# Nanobody mutations at a helical face of a DUF4363 family protein

Target, a DUF4363 family protein from an Acidimicrobiia bacterium: MSATRLRGLVASTLVVLVLSSCSAARPSWEVWDLTWATAQSAVPSASALVASGESGLCDSGLAQLRSIRSDLVPTPEPLLDETMNDWIETAEAALFACPPINDESYEAAFAELDQLEAAIESLIAGR

Starting nanobody: QVQLVESGGGLVQAGGSLRLSCAASGRTDNIQAMGWFRQAPGKEREIVGAITWFGGFTYYADSVRGRVTISRDYAQNTVYLQMNSLKPEDTAVYYCAALAREDDGDSGIYSLKLYWGQGTQVTVSS

The predicted pose of the binder on its target:
Amino acid sequence: MSATRLRGLVASTLVVLVLSSCSAARPSWEVWDLTWATAQSAVPSASALVASGESGLCDSGLAQLRSIRSDLVPTPEPLLDETMNDWIETAEAALFACPPINDESYEAAFAELDQLEAAIESLIAGR
Amino acid sequence: QVQLVESGGGLVQAGGSLRLSCAASGRTDNIQAMGWFRQAPGKEREIVGAITWFGGFTYYADSVRGRVTISRDYAQNTVYLQMNSLKPEDTAVYYCAALAREDDGDSGIYSLKLYWGQGTQVTVSS
Repeated sequence: MSATRLRGLVASTLVVLVLSSCSAARPSWEVWDLTWATAQSAVPSASALVASGESGLCDSGLAQLRSIRSDLVPTPEPLLDETMNDWIETAEAALFACPPINDESYEAAFAELDQLEAAIESLIAGR
Repeated sequence: QVQLVESGGGLVQAGGSLRLSCAASGRTDNIQAMGWFRQAPGKEREIVGAITWFGGFTYYADSVRGRVTISRDYAQNTVYLQMNSLKPEDTAVYYCAALAREDDGDSGIYSLKLYWGQGTQVTVSS
């Protein structure tokens, strides 16, 4: 009897199927637009930080961002994914550090967020 | 699921104000955020702003920033859009939307699902 009936291909097929089932589907623009707005709300304005004191809004904003960050990527547009990841990392770092408003590190951190948000909005507009 | 009902639309003169309401019902314990969108004739639907269900964090689109305020009444599951200094360009159908985190039929996997209200017309006359 031929040994050709005992193929080791079955294990390889199962491994491929398992890896394929781990892929995330891309959300629609409608879902993602509100998801993105929700994430942006996590970054408090300068006036809100002044009104509330220093760390309370940063702590709450960081918790909010972390609760939704896994829904931000993948985006509807693959070209947006890297910039969105950069925004997430920069926003988390800024909220974690929570620099004082009068400090140069506040302006540096939040200016970079503004630049990343402008880049994201430019890619959204070109859709 | 989640049902959303908008109200408070109508006709107003430029420079006036309106307050829109969106009452959420059904399975509201999973709502993460609610938002307002608008669609003017011949234009794509655009976000106006959003509020987180817990914590009350707000976001506003640049086109309306400084003129609108989103608030919520958590006890009544209602979100409000206060619009001031209205312009004819604000004329649109305004839609409430909610993001709910739901099991999409796969055990242990949750995703965000979007729910829409039916819309309410806002008309700003010059």

The site lay on the target's helices. Target V31, L34 and T35 formed a largely nonpolar patch beside the acidic E30, facing the binder's framework and CDR3, which also reached target D71. CDR2 covered a more polar surface around target Q40, S41 and Q64.

All structures and outcomes were computed, and none was tested experimentally. Numbering is sequential along each chain and follows no antibody scheme. Residues belong to the binder unless assigned to the target. Each round modified the incumbent, the best design up to that point, and was compared with it.

## CDR2 and the surface around target S41

Round 1 made F57->Y in CDR2, where the phenyl ring had rested against target S41, A42, S60 and G61. The modelled interaction became much weaker. Y57 stayed on target S41 and hydrogen-bonded to target S60 but lost the other contacts. Accommodating a hydroxyl at the tip of a rigid ring may have displaced the ring itself.

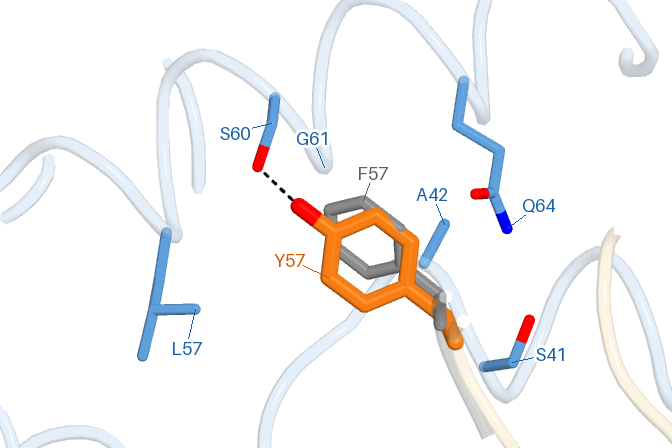
F57->Y near target S41, A42, S60 and G61, with the old side chain in gray, the new one in orange and target residues in blue. Only one of the repeated predictions is pictured each time, with dashes for its possible hydrogen bonds; the discussion ignores those that don't recur across predictions.

Round 2 combined F57->Q at the same site with L99->M and R101->V in CDR3. L99 had touched target V31, L34 and T35, while R101 had bonded to the backbone of target S67 and formed a salt bridge with target D71. Predicted affinity fell sharply, and the binder could not be placed reliably. Losing a charge pair while altering the packing of both loops was a plausible cause.

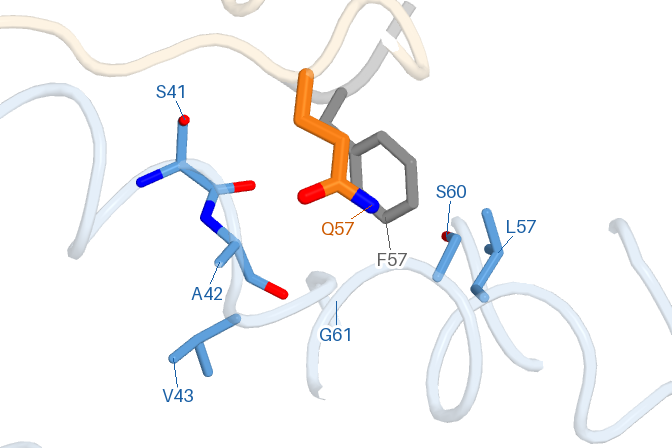
F57->Q beside target S41, A42, S60 and G61.

Round 3 introduced Q32->L in CDR1 with G55->E and F57->S in CDR2. Of the old residues, only F57 had made steady contact with the target. The modelled interaction grew stronger, and this design became the incumbent. S57 touched target S41 and hydrogen-bonded to target Q64, against which E55 now packed in place of T52. L32 made no lasting contact. A small hydroxyl side chain probably suited this polar surface, although no mutation could be credited individually.

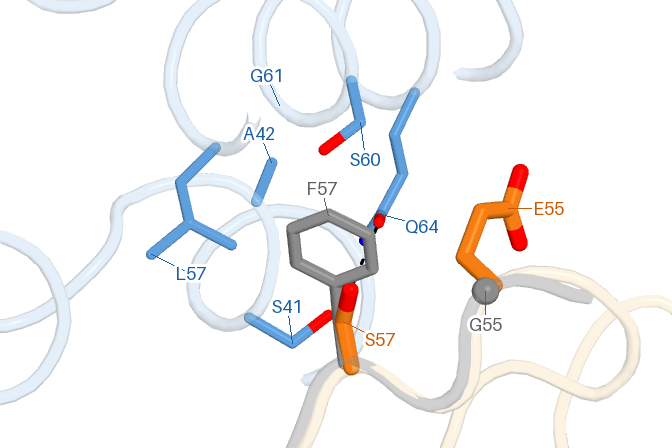
F57->S and G55->E with target S41, S60 and Q64.

## The surroundings of target L34 and the CDR2 rim

Round 4 tested A97->Y at the base of CDR3, where alanine had only grazed target L34. The mutation was expected to reduce affinity greatly. No dependable binding geometry emerged, suggesting that there was too little room for an aromatic ring.

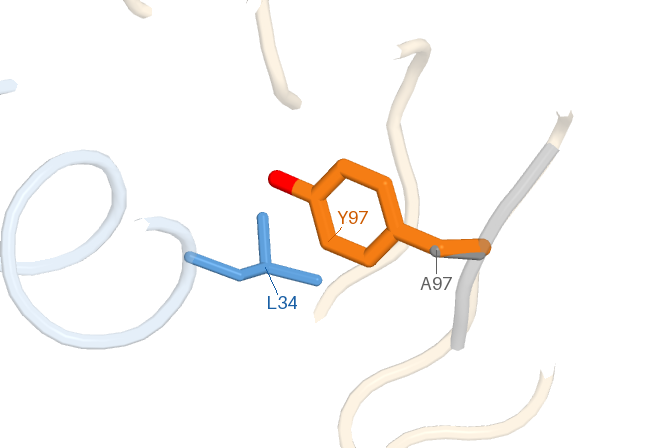
A97->Y near target L34, with the variant laid onto the earlier design's pose.

In round 5, Y59->F removed the hydroxyl from a CDR2 ring lying across target A37, Q40 and S41. Predicted affinity was essentially unchanged, and the incumbent stayed. F59 kept the same partners, though E55 lost its contact with target Q64. The tyrosine hydroxyl therefore appeared to contribute little.

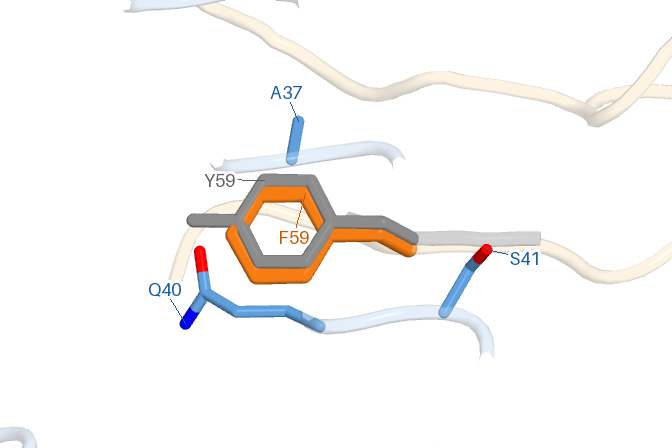
Y59->F against target A37, Q40 and S41.

Round 6 made S57->R, replacing the serine that touched target S41 and bonded to target Q64. The modelled interaction was about as strong as before, so serine was retained. R57 still packed against target S41 and hydrogen-bonded to target S60 and the backbone of target S41, A42 and L57. However, neither it nor E55 engaged target Q64. That loss, together with the cost of immobilizing a flexible side chain, may have offset the new bonds.

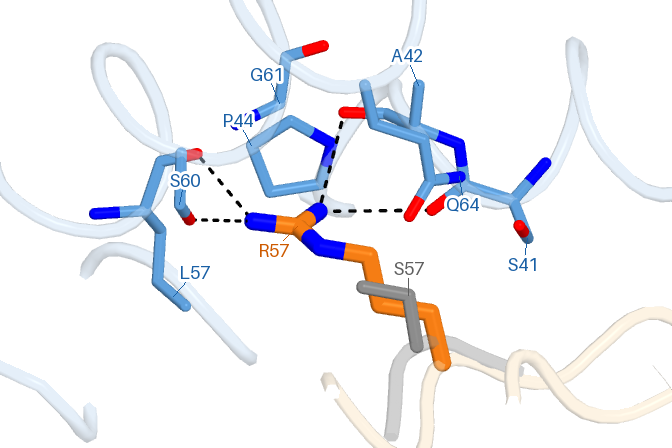
S57->R among target S41, A42, L57, S60 and Q64.

Round 7 brought together G35->R, Y59->L and L114->I. G35 in CDR1 had scarcely reached target L34, Y59 had covered target A37, Q40 and S41, and L114 in CDR3 had met target E30 and V31. A much weaker interaction was predicted, with no convincing arrangement of the complex. Position 35 usually points toward a nanobody's framework face, so arginine may have crowded target L34, though the other mutations could also have contributed.

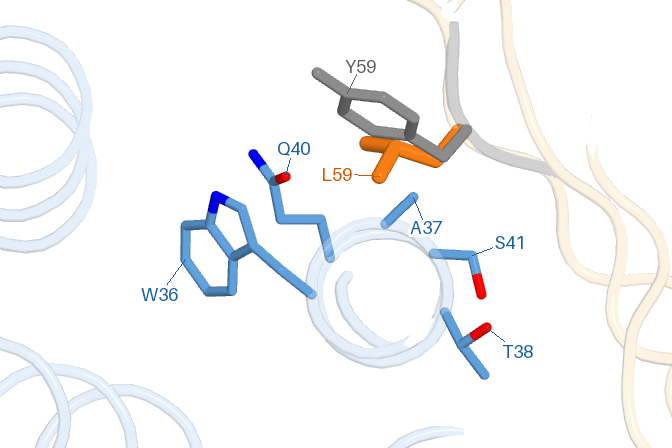
Y59->L superimposed on the earlier design's pose, beside target A37, Q40 and S41.

The only mutation in round 8 was M34->V, at a CDR1 residue in marginal contact with target L34. It was expected to enhance affinity and was carried forward. V34 was just as marginal, so the contacts did not explain the gain. This position normally faces the nanobody's core, and valine may have helped support the neighbouring loops.

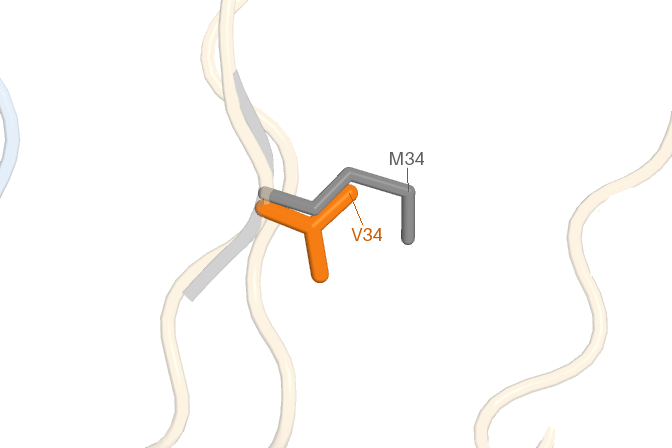
M34->V, with no target residue close enough to be drawn.

## Loop contacts from target Q40 to D71

Round 9 applied S57->N, Y59->R and R101->V. The old residues had supplied the hydrogen bond to target Q64, the ring over target A37 and the salt bridge to target D71, respectively. The modelled interaction weakened severely, and the binder's position became uncertain. R101->V had also appeared in round 2, which made the salt bridge a suspect, but both variants carried other mutations.

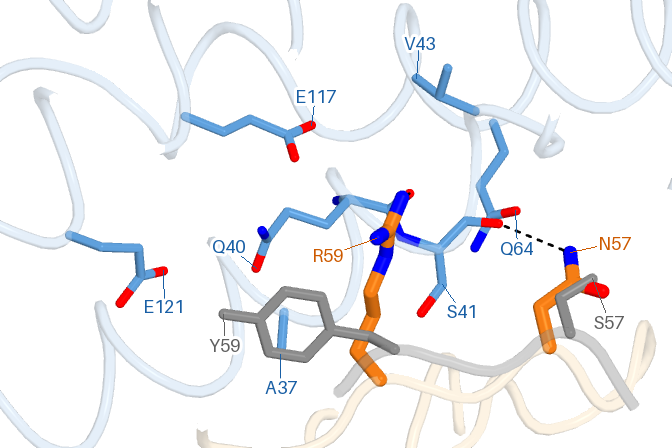
Y59->R and S57->N near target A37, Q40, S41 and Q64.

Round 10 comprised V34->T, A98->G and L99->Y. V34 and A98 had only brushed target L34, whereas L99 had sat against target L34 and T35. Expected affinity dropped steeply, and no reliable complex was obtained. Tyrosine may have been too bulky for the leucine's place, while a polar threonine in the core and a flexible glycine could have loosened the loops.

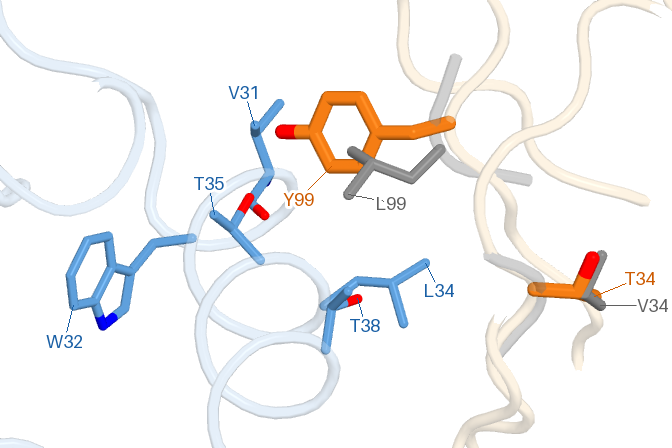
L99->Y and V34->T overlaid on the earlier design's pose, with target V31, L34, T35 and T38.

Round 11 made E55->D, shortening the side chain that lay against target Q64 while preserving its charge. The result was a far weaker modelled interaction. D55 hardly reached target Q64, and S57 lost its hydrogen bond to that residue. A33 also left target T38 and Y59 left target S41, although framework R45 gained a salt bridge with target E30. Glutamate's extra methylene group apparently provided the reach to keep CDR2 seated, which charge alone could not do.

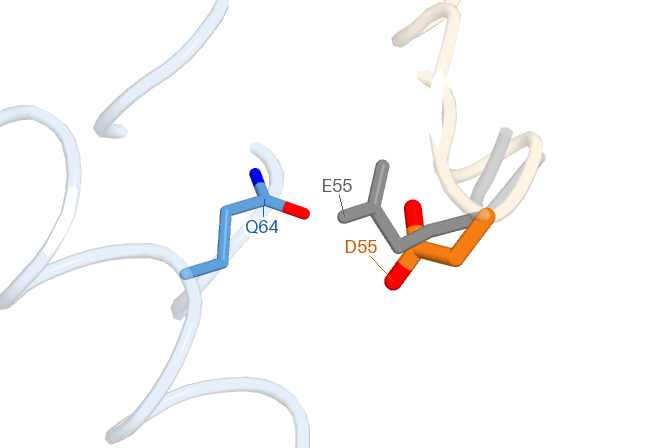
E55->D next to target Q64.

## The CDR3 leucines and the CDR2 strand

Round 12 joined Y59->K to L112->F and L114->I. Y59 had lain over target A37, Q40 and S41, L112 against target T35 and D71, and L114 against target E30, V31 and L34. The set was expected to reduce affinity substantially, and it yielded no trustworthy pose. Removing the ring while reshaping both leucines probably spoiled the fit, since even isoleucine branches differently from leucine.

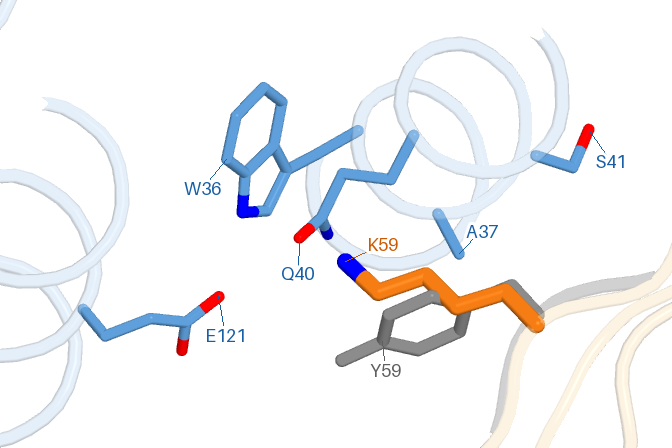
Y59->K placed on the earlier design's pose, near target A37, Q40 and S41.

Round 13 tested S57->R, D104->S and L114->F. S57 had engaged target S41 and Q64, L114 had lain on the nonpolar patch, and D104 in CDR3 had lacked a steady partner. Computed binding was much weaker, with no well-defined orientation. Because S57->R had been neutral in an earlier background, the likelier causes were crowding by F114 or a change in loop shape without D104.

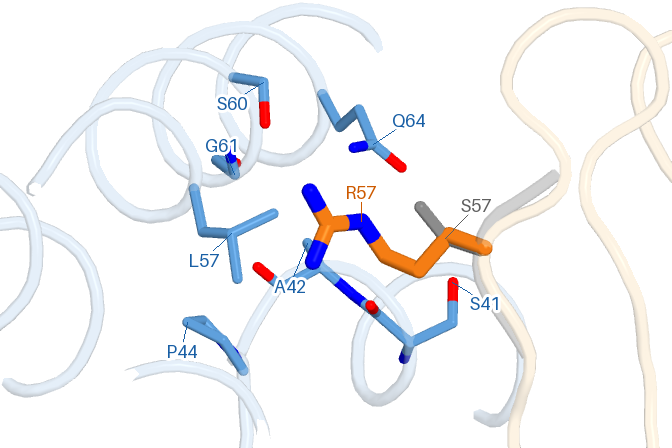
S57->R laid onto the earlier design's pose, with target S41, A42, S60 and Q64.

Round 14 made S57->T and Y59->H in CDR2, together with A100->V and S111->T in CDR3. The CDR2 pair had contacted target A37, Q40, S41 and Q64, while the CDR3 pair had made no consistent contact. The modelled interaction strengthened, and all four mutations entered the incumbent. T57 kept the bond to target Q64 and added one to target S41. H59 preserved the ring packing and hydrogen-bonded to target Q40. In the framework, R45 paired with target E30 and I47 reached target D33. Compact side chains able to both pack and hydrogen-bond seemed to suit the polar surface, although V100 and T111, still without steady contacts, might have helped indirectly.

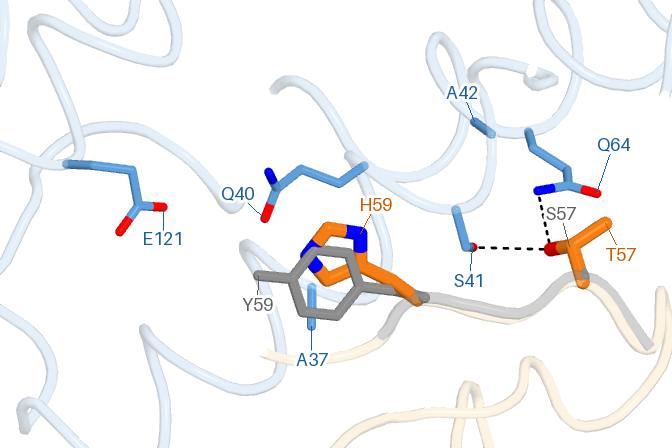
Y59->H and S57->T with target A37, Q40, S41 and Q64.

## The nonpolar patch and its polar flanks

Round 15 introduced V34->I, R101->H and L114->H. V34 had been at the fringe of target L34, R101 had paired with target D71, and L114 had touched target E30, V31 and L34. A large loss of affinity was predicted. I34 remained peripheral, and H101 lost the salt bridge, only skimming target S67. H114 stayed on target V31 and L34 and bonded to the former's backbone, but left target E30.

Elsewhere, I47 lost target L34, T57 lost its bond to target S41, E55 moved from target Q64 to S60, and T52 met target S41 and Q64. Histidine is shorter than arginine, mostly uncharged and more polar than leucine, so either CDR3 mutation could have caused this shift.

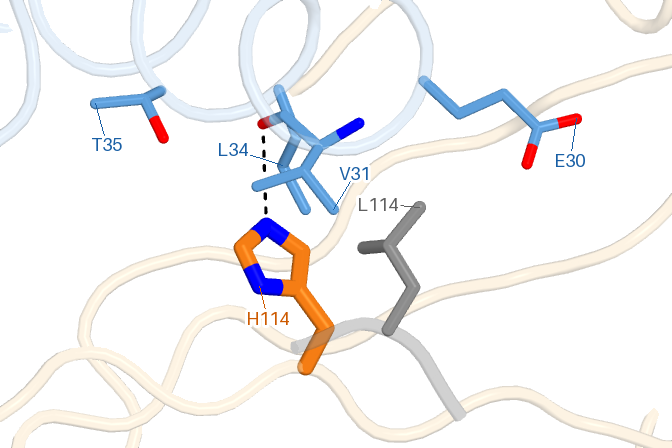
L114->H beside target E30, V31, L34 and T35.

Round 16 combined V34->F, E55->S, H59->Y and A97->M. V34 and A97 had lightly touched target L34, E55 had leaned on target Q64, and H59 had bonded to target Q40. The modelled interaction became far weaker, and no credible placement was found. Extra bulk at position 97 and reduced reach at 55 echoed rounds 4 and 11, and phenylalanine may also have strained the core.

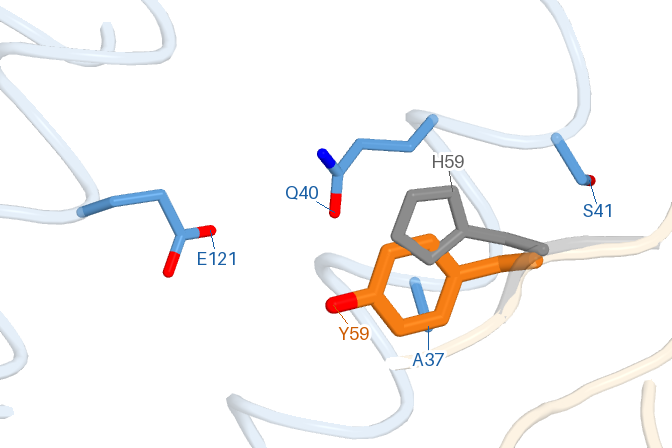
H59->Y overlaid on the earlier design's pose, with target A37, Q40 and S41.

In round 17, T57->R, H59->Y and R101->M replaced the residues bonded to target S41, Q64, Q40 and D71. These mutations were expected to reduce affinity, though less drastically than those of the preceding round. R57 formed the same bonds as in round 6, and E55 again left target Q64. Y59 lay on target A37 and Q40 without a hydrogen bond, and M101 made only slight contact with target D71. The missing charge pair and the reversal of round 14's CDR2 contacts were both plausible causes.

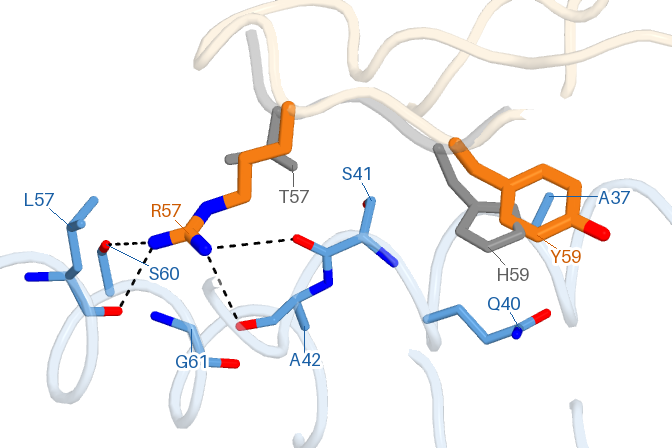
T57->R and H59->Y among target A37, Q40, S41, A42, L57 and S60.

Round 18 made A50->G, L112->I and L114->T. A50 in CDR2 had just reached target L34 and A37, L112 had rested on target T35 and D71, and L114 on target E30, V31 and L34. Predicted binding weakened greatly, leaving the complex poorly defined. Isoleucine and threonine branch close to the backbone and may have covered the patch less well, while glycine could have left a gap.

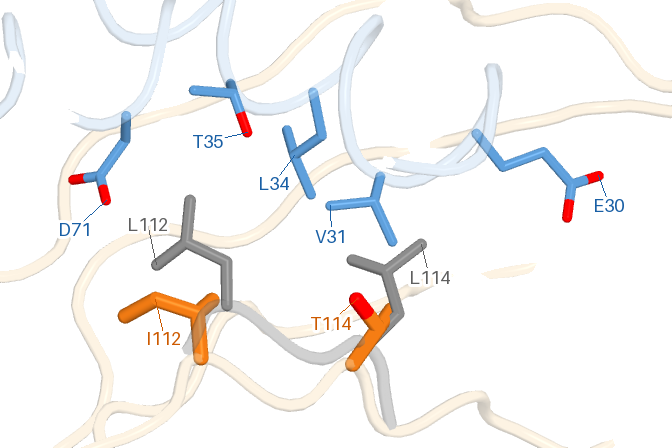
L112->I and L114->T superimposed on the earlier design's pose, near target E30, V31, L34, T35 and D71.

## The whole interface

The best design came from round 14. It carried Q32->L, M34->V, G55->E, F57->T, Y59->H, A100->V and S111->T relative to the start. Its interface was predicted with confidence, and its modelled interaction was far stronger than that of the starting nanobody.

Final sequence: QVQLVESGGGLVQAGGSLRLSCAASGRTDNILAVGWFRQAPGKEREIVGAITWFEGTTHYADSVRGRVTISRDYAQNTVYLQMNSLKPEDTAVYYCAALVREDDGDSGIYTLKLYWGQGTQVTVSS

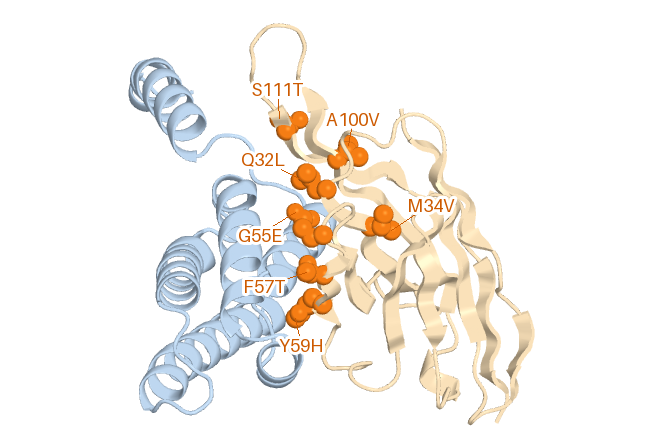
The final complex, with the target in pale blue, the binder in pale orange and side chains that differ from the start as orange spheres.

The predictions favored a close nonpolar fit around target V31, L34 and T35, supplied by F37, I47, L99, L112 and L114, with A33 on target T38 and W116 on target E30. Positive side chains met the flanking acids, R101 at target D71 and R45 at target E30. Every variant that replaced R101 or one of these leucines had lower predicted affinity, although none of those mutations was tested alone.

On the polar surface, the predictions favored glutamate's reach at position 55, a small hydroxyl side chain at 57 between target S41 and Q64, and a ring at 59, where histidine could also bond to target Q40. Behind the interface, valine was preferred to methionine at position 34. The predictions argued against tyrosine at 57, a shorter side chain at 55, and bulk at 97 or, less certainly, at 35. Additional hydrogen bonds brought no predicted benefit when they came at the expense of existing contacts.